Nanobody design against an archaeal NIPSNAP domain

The target is a NIPSNAP domain-containing protein from a Thorarchaeota archaeon.

Target sequence: MALIMMYKTQIKPDKLEEMDELRGAFMDIYEKHDVDVIGHWRESKTPHISYYMARYDDEDDYTKTVLKLHEDHQYRELTARLNEIRTDFEATRLTPV

Starting nanobody, numbered sequentially along the chain: QVQLQESGGGLVQAGGSLRLSCAASGNIFYIDWMGWYRQAPGKERELVASIFSSGNIEYADSVKGRFTISRDNAKNTVYLQMNSLKPEDTAVYYCAALISLSGGSRFRGGEPQLYWGQGTQVTVSS

Predicted starting complex, target first:
């Protein structure tokens, strides 16, 4: 069954421009690995809190994708940069109703 | 914290068999995947066998029909039965797993992280 991963990210409030750069760079990596990113959003009144969602064919597709991303050196570098500005993170698994 | 503890490596003659084991322990919320990699001297690490949380299994072409991965979910343990071993199977074998921790810095299991065992040497003599 299809799987939607929803990610909520909170960053340091003074790092919005750096987050925009990182988001762009992550999207290049996701495209390289054929990740179906549905979209990105910010909370309208708290712009340092943002969300994105990705669609996977099933749990195994998600797992294979995560394994490929962990092998990508650019992905690991971008993740390290994100961790310097990220203050909170949540991943939620969603299935269709 | 998570530890992956490997066992079962050693020296064996060509045509022989070995069984590797890897037990995961620690603050485990969920295991999405377990697998075996190997790395021969001067070569890149390669994935040889995978078992997914769904129960699906995948093998590298070089080991199909000779190696069998299995798991015991009650023990969070994965096994690699290696039969008809060849000298080119000589490598350090690493257990790996994608694991979400309970009660960690990430909420409700967060995004899974990739963990590695210490490696166990398999040497196949001709």
């Amino acid at each position: 069954m299809a799987l939607i991963m929803m990610y909520k990210t909170q960053i340091k409030p003074d790092k919005l421009e750096e987050m925009d750069e990182l988001r762009g760079a992550f999207m290049d990596i996701y495209e390289k690995h054929d990740v179906d990113v549905i979209g990105h959003w910010r909370e309208s009144k708290t712009p340092h809190i943002s969300y994105y969602m990705a669609r996977y064919d099933d749990e195994d597709d998600y797992t294979k994708t995560v394994l490929k991303l962990h092998e990508d050196h650019q992905y690991r570098e971008l993740t390290a940069r994100l961790n310097e500005i990220r203050t909170d993170f949540e991943a939620t698994r969603l299935t269709p109703v | 914290q998570v530890q992956l503890q490997e066992s079962g490596g050693g020296l064996v003659q060509a045509g022989g068999s070995l069984r590797l084991s890897c037990a995961a322990s620690g603050n485990i919320f969920y295991i999405d995947w377990m697998g075996w990699y190997r790395q021969a001297p001067g070569k890149e690490r390669e994935l040889v066998a995978s078992i997914f949380s769904s129960g699906n299994i995948e093998y590298a072409d070089s080991v199909k029909g000779r190696f069998t991965i299995s798991r015991d979910n009650a023990k969070n343990t994965v096994y690699l039965q290696m039969n008809s071993l060849k000298p080119e199977d000589t490598a350090v074998y690493y257990c790996a797993a994608l694991i979400s921790l309970s009660g960690g810095s990430r909420f409700r299991g967060g995004e899974p992280q990739l963990y590695w065992g210490q490696g166990t040497q398999v040497t196949v003599s001709s």

All structures and all effects of sequence changes described here are computed predictions, not measurements.

The first step, S54->Y + Q113->Y, is predicted to bind worse than the starting design, which remains the current lead. Binder S54 in CDR2 hydrogen bonds to D60 on a target helix, while Q113 in CDR3 only grazes target H70. The variant cannot be placed reliably, but a tyrosine may be too large to replace that serine.

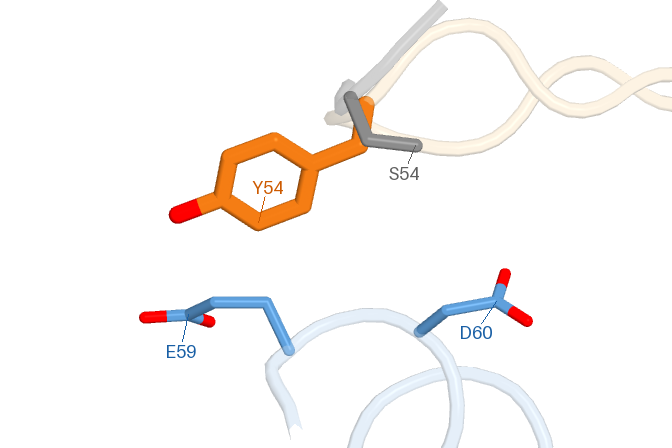
S54->Y beside target E59 and D60, with the old side chain gray, the new one orange and target residues blue. In every panel, a dashed line is a polar contact in that particular model; the text follows the consensus of the predictions, so the two can differ.

S54->A + G110->L seems, in the model, to strongly disfavor complex formation and is dropped. Alanine lacks the hydroxyl that bonds to target D60, and leucine adds bulk where a flexible CDR3 glycine skims target A91. With no dependable pose, either could be responsible.

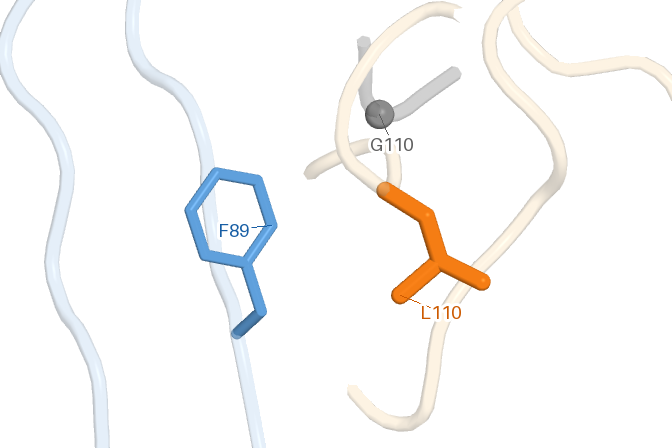
G110->L near target F89.

The predicted interaction suffers with F52->L + E58->K, so the lead stands. In CDR2, F52 rests against target D60, T63 and K64, and E58 forms a salt bridge with K64. The new arrangement is uncertain, though leucine offers less surface and lysine would put two positive charges together.

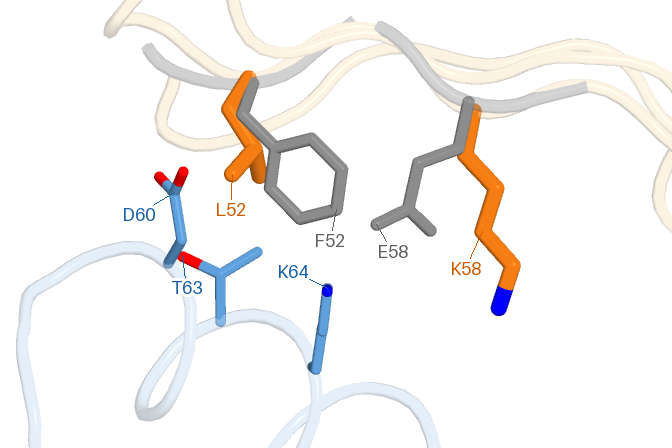
F52->L + E58->K laid onto the earlier pose, with target D60, T63 and K64.

Predicted binding of the D32->T + S54->Y variant is impaired, and it is set aside. D32 in CDR1 has mixed surroundings, pairing with target R93 but lying close to the like charge of target E59. Threonine removes both effects, yet the pose is unresolved, and the accompanying tyrosine at 54 could mask any benefit.

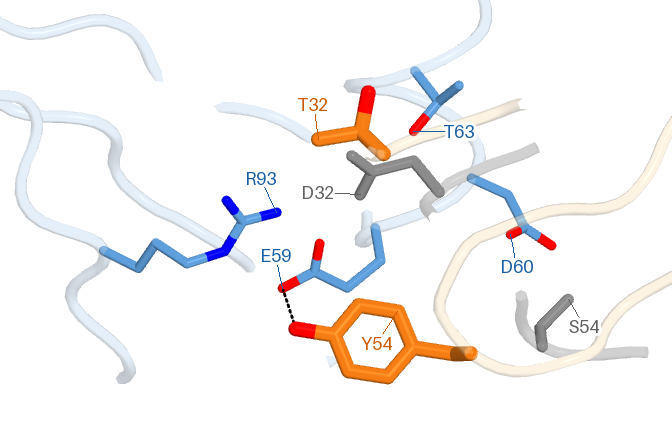
D32->T + S54->Y with target E59, D60, T63 and R93.

S54->K + E58->Y is a drop, expected to bind far worse. A lysine might seem a natural partner for target D60, but no convincing complex emerges. The pair gives up both the short serine hydrogen bond and the acid that meets target K64, which plausibly leaves CDR2 poorly anchored.

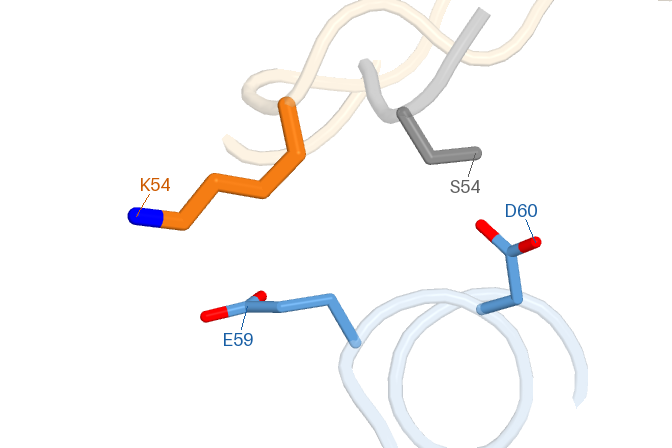
S54->K beside target E59 and D60.

F52->G + S54->H is predicted to bind much worse than the current lead and is discarded. Glycine strips away the ring covering target D60, T63 and K64, and histidine is a bulky substitute for the serine at D60. Both losses are reasonable suspects, although the model gives no trustworthy pose to check.

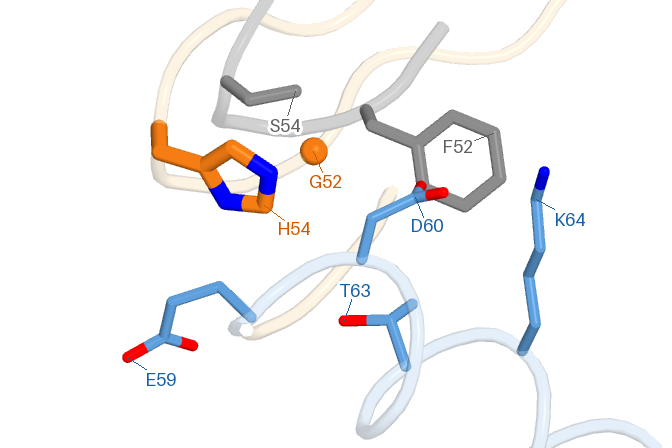
F52->G + S54->H with target E59, D60, T63 and K64.

E58->W + R108->H seems to disfavor the modelled complex and is not kept. In CDR3, H108 settles against target E90 and T92, where arginine only brushed E90. W58, however, finds no stable partner, and the salt bridge to target K64 is gone. The extra packing apparently cannot make up for that charge pair.

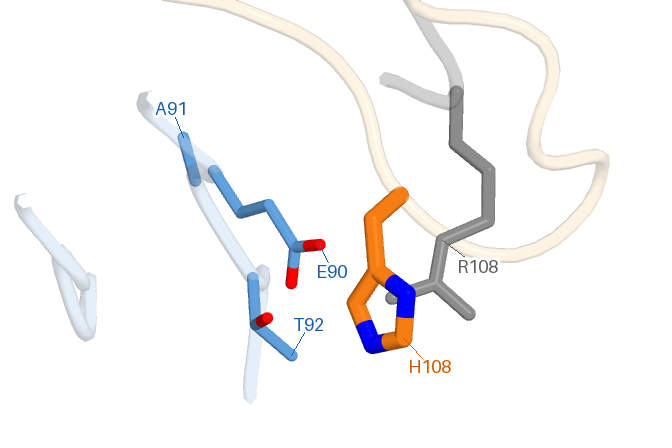
R108->H with target E90, A91 and T92.

With F107->V + Q113->D, the predicted interaction is essentially unaffected, and the lead stays. The faint contact of binder F107 with target D88 and F89 disappears, while D113 gains a hydrogen bond to target H70. These CDR3 positions may matter little, or their effects may cancel.

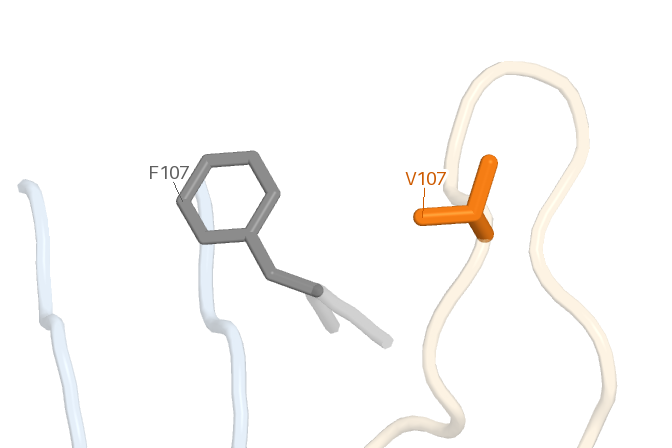
F107->V with the old binder laid onto the new pose and no target residue near enough to draw.

Computed binding of the S54->V + L114->F variant is severely impaired, so it is dropped. Valine cannot hydrogen bond to target D60, and phenylalanine enlarges a CDR3 side chain already lying against target H70. The binder's position is uncertain, and since every variant altering S54 has fallen back, this says little about position 114.

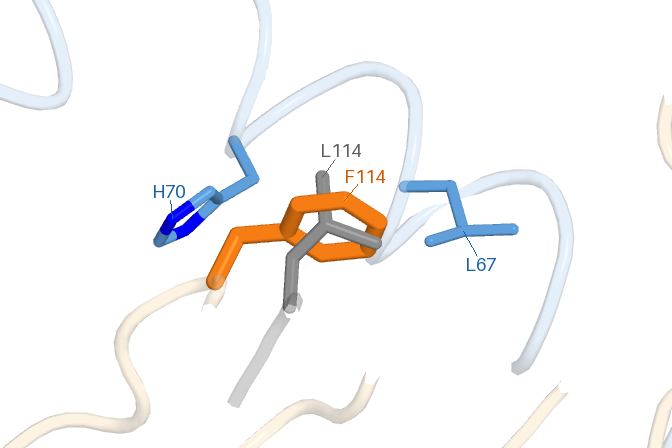
L114->F with target L67 and H70.

D32->P + E111->F brings no predicted gain or loss and is not adopted. Binder E111 in CDR3 hovers at a largely hydrophobic patch of target Y7, Y62, V66, Y75, F89 and A91, and phenylalanine makes firmer contact with Y7 and V66. P32 escapes target E59 but loses the R93 salt bridge and only skims T63, possibly offsetting that packing.

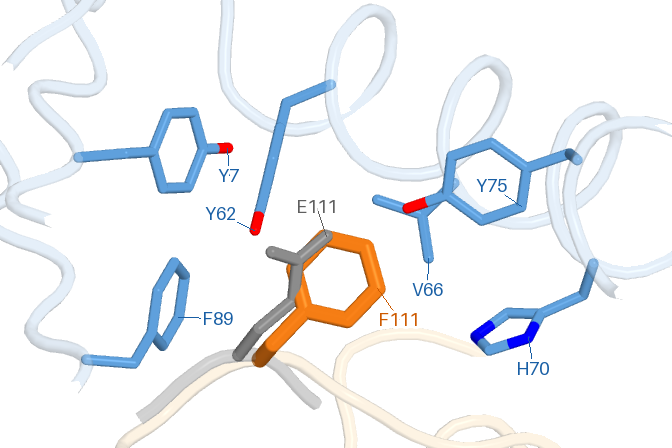
E111->F among target Y7, Y62, V66, H70, Y75 and F89.

N56->H + F107->Y is predicted to bind about the same, leaving the lead in place. In CDR2, the hydrogen bond from N56 to target D60 gives way to a glancing contact, and Y107 stays at the fringe of target F89. Of the two binder residues bonding to D60, N56 appears more dispensable than S54.

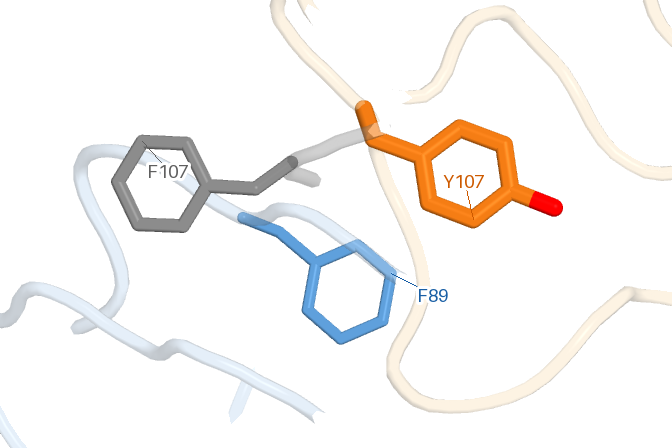
F107->Y near target F89, with the old binder laid onto the new pose.

G110->S + E111->L seems to leave the computed complex about as favorable as before and is not carried forward. S110 grazes target A91 just as glycine did, and L111 lies against target Y7 and F89. As with phenylalanine, hydrophobic contact at 111 comes with no clear net benefit.

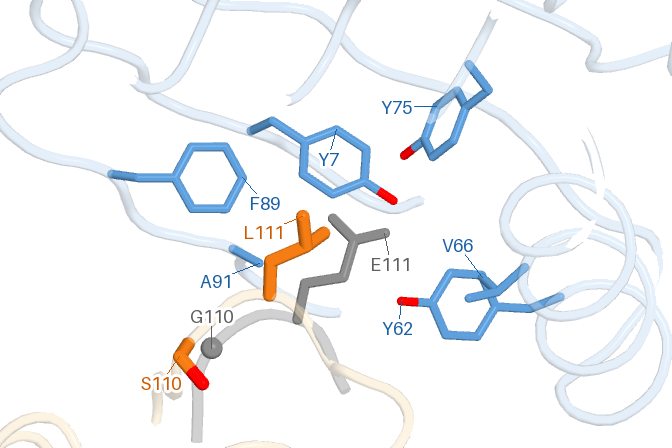
G110->S + E111->L with target Y7, Y62, V66, Y75, F89 and A91.

With D32->Y + F107->Y, the predicted interaction benefits, and this variant becomes the current lead. Y32 spreads against target E59, Y62 and R93, and neighboring binder Y30 now also leans on E59. Y107 has no lasting contact and was part of a neutral pair earlier, so Y32 is the likelier contributor, though it is not isolated. Its ring removes the charge repulsion while supplying a broad surface that threonine and proline lack.

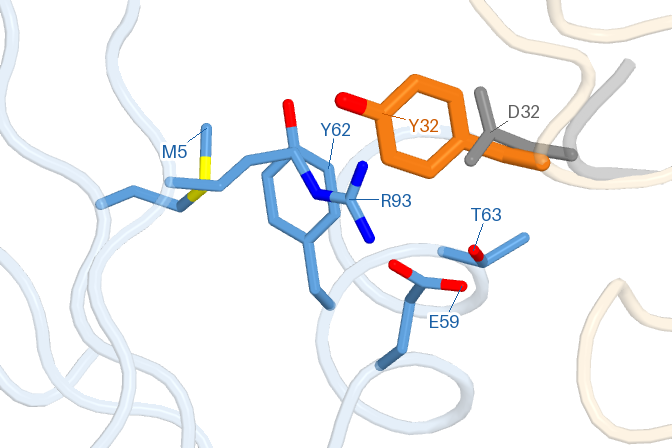
D32->Y with target M5, E59, Y62, T63 and R93.

Predicted binding of the S54->A + P112->V variant is badly impaired against the new lead, and it is discarded. A54 loses hold of target D60, and V112 only brushes target Y62, V66 and H70, where the CDR3 proline sat firmly on Y62. Binder L98 gains contact with target L67, but L114 loses it, and Y30 and Y32 both come off target E59. The disturbance thus appears to spread across the loops.

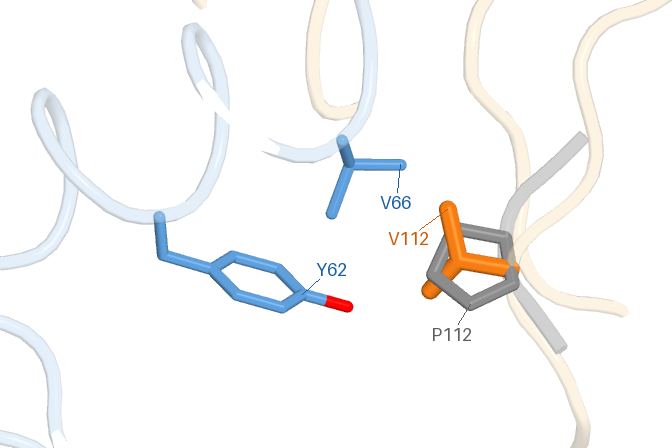
P112->V with target Y62 and V66.

W33->L + P112->Q is another pair tried on this lead, and it is dropped as a predicted weaker binder. W33 in CDR1 spans target T63 and L67, whereas leucine reaches only T63. Q112 hydrogen bonds to target Y62 and lies against Y62 and V66, but that seems insufficient to replace the tryptophan's reach, the proline's rigidity, or both.

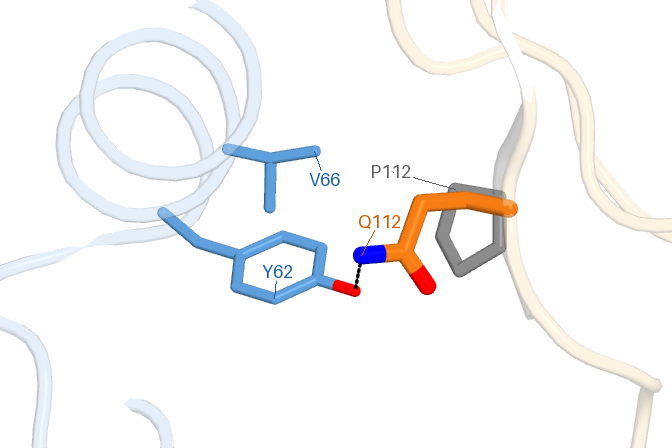
P112->Q with target Y62 and V66.

F29->Y + S53->G is predicted to bind better and takes over as the current lead. Position 29 in CDR1 makes no consistent contact either way, and G53 in CDR2 gives up a hydrogen bond to target E59. Elsewhere, binder G109 gains a backbone-to-backbone hydrogen bond with target A91, while E111 loses a salt bridge to target R86 and L114 leaves target L67. These contacts do not readily explain the gain.

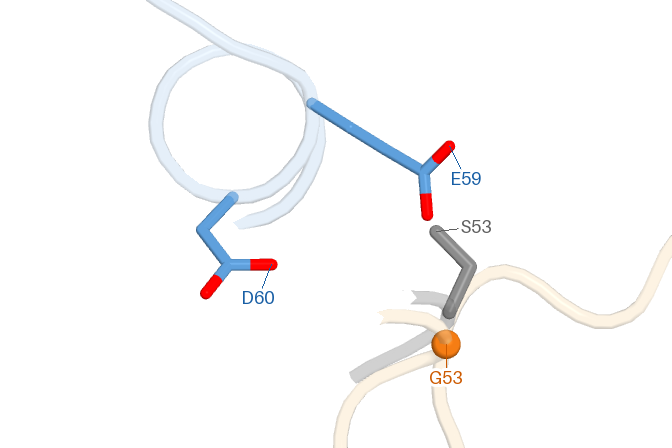
S53->G beside target E59 and D60.

R108->G + E111->Y seems to favor complex formation in the model, and both changes are carried into a new lead. Glutamate rested only on target F89, whereas Y111 nestles against Y7, V66 and F89 and hydrogen bonds to Y75. Binder L98 also gains target L67, although the G109 backbone bond is lost. A ring tipped with a hydroxyl may suit this patch better than phenylalanine or leucine did. Those were tried in a different background, however, and G108, which has no stable contact, could help by loosening the loop.

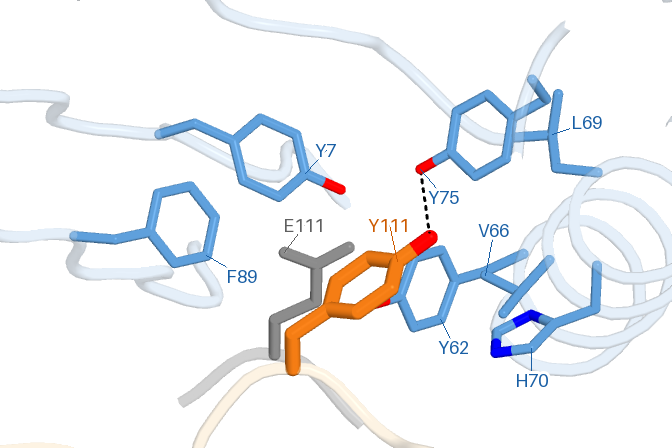
E111->Y among target Y7, Y62, V66, L69, H70, Y75 and F89.

With G103->Y + S105->G, the predicted interaction suffers, and the lead is retained. Neither new CDR3 residue engages the target, and the light touch of S105 on target A91 is gone. Binder G108 and G109 gain backbone hydrogen bonds to target E90 and A91, but L114 slips off target H70. The loop may have shifted toward the strand at the expense of its grip on the helix.

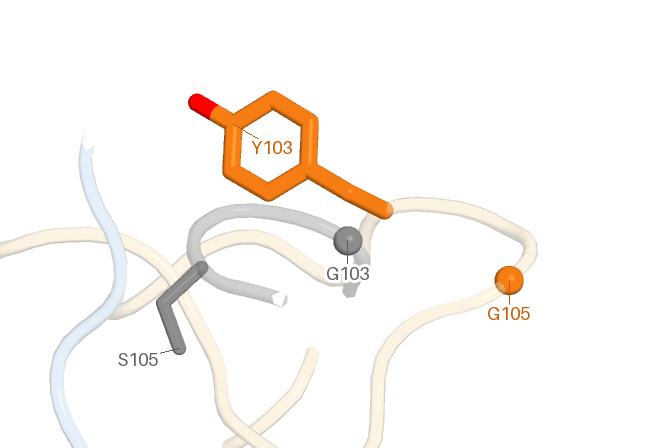
G103->Y + S105->G with the old binder laid onto the new pose and no target residue within drawing range.

Computed binding of the L98->M + Y111->I variant is greatly impaired, so it is dropped. M98 in CDR3 covers the same target T63, V66 and L67 as leucine. I111 keeps target Y7 and F89 and adds A91, but loses V66 and the hydrogen bond to Y75. This points to the tyrosine as important, although a cost from methionine cannot be excluded.

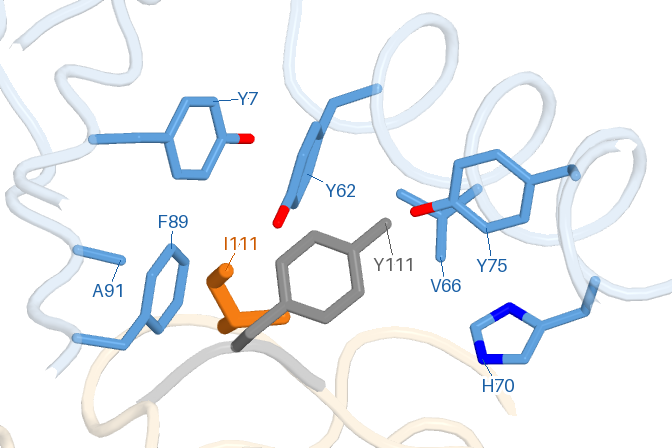
Y111->I among target Y7, Y62, V66, H70, Y75, F89 and A91.

The best design carries F29->Y + D32->Y + S53->G + F107->Y + R108->G + E111->Y. It is predicted to bind far better than the starting nanobody, with moderate confidence in the modelled interface.

Final sequence: QVQLQESGGGLVQAGGSLRLSCAASGNIYYIYWMGWYRQAPGKERELVASIFGSGNIEYADSVKGRFTISRDNAKNTVYLQMNSLKPEDTAVYYCAALISLSGGSRYGGGYPQLYWGQGTQVTVSS

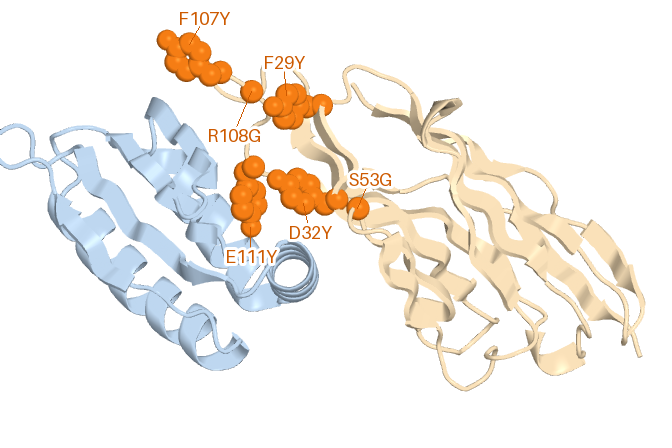
The whole final complex, with the target pale blue, the binder pale orange and side chains that differ from the start as orange spheres.

The predictions favor a binder that covers the target's helical surface from E59 to H70 and reaches the adjoining strands. In CDR1, they favor tyrosines, with Y30 hydrogen bonding to target E59 and Y32 resting on E59 and Y62, plus the broad W33 across target T63 and L67. In CDR2, they favor the aromatic F52 over target D60, T63 and K64, a small hydroxyl at 54 for D60, and an acid at 58 for K64. Binder N56 also bonds to D60 but seems more tolerant of change.

In CDR3, the favored side chains are nonpolar ones, with L98 on target T63, V66 and L67, P112 on Y62 and L114 on H70, together with a tyrosine at 111 that packs against target Y7, V66 and F89 while bonding to Y75. The models argue most consistently against replacing S54 or E58. They also discourage shrinking F52, W33 or Y111, replacing P112, and trading these contacts for new ones at the edge of the interface. Because every change was made in a pair, each of these preferences is an inference.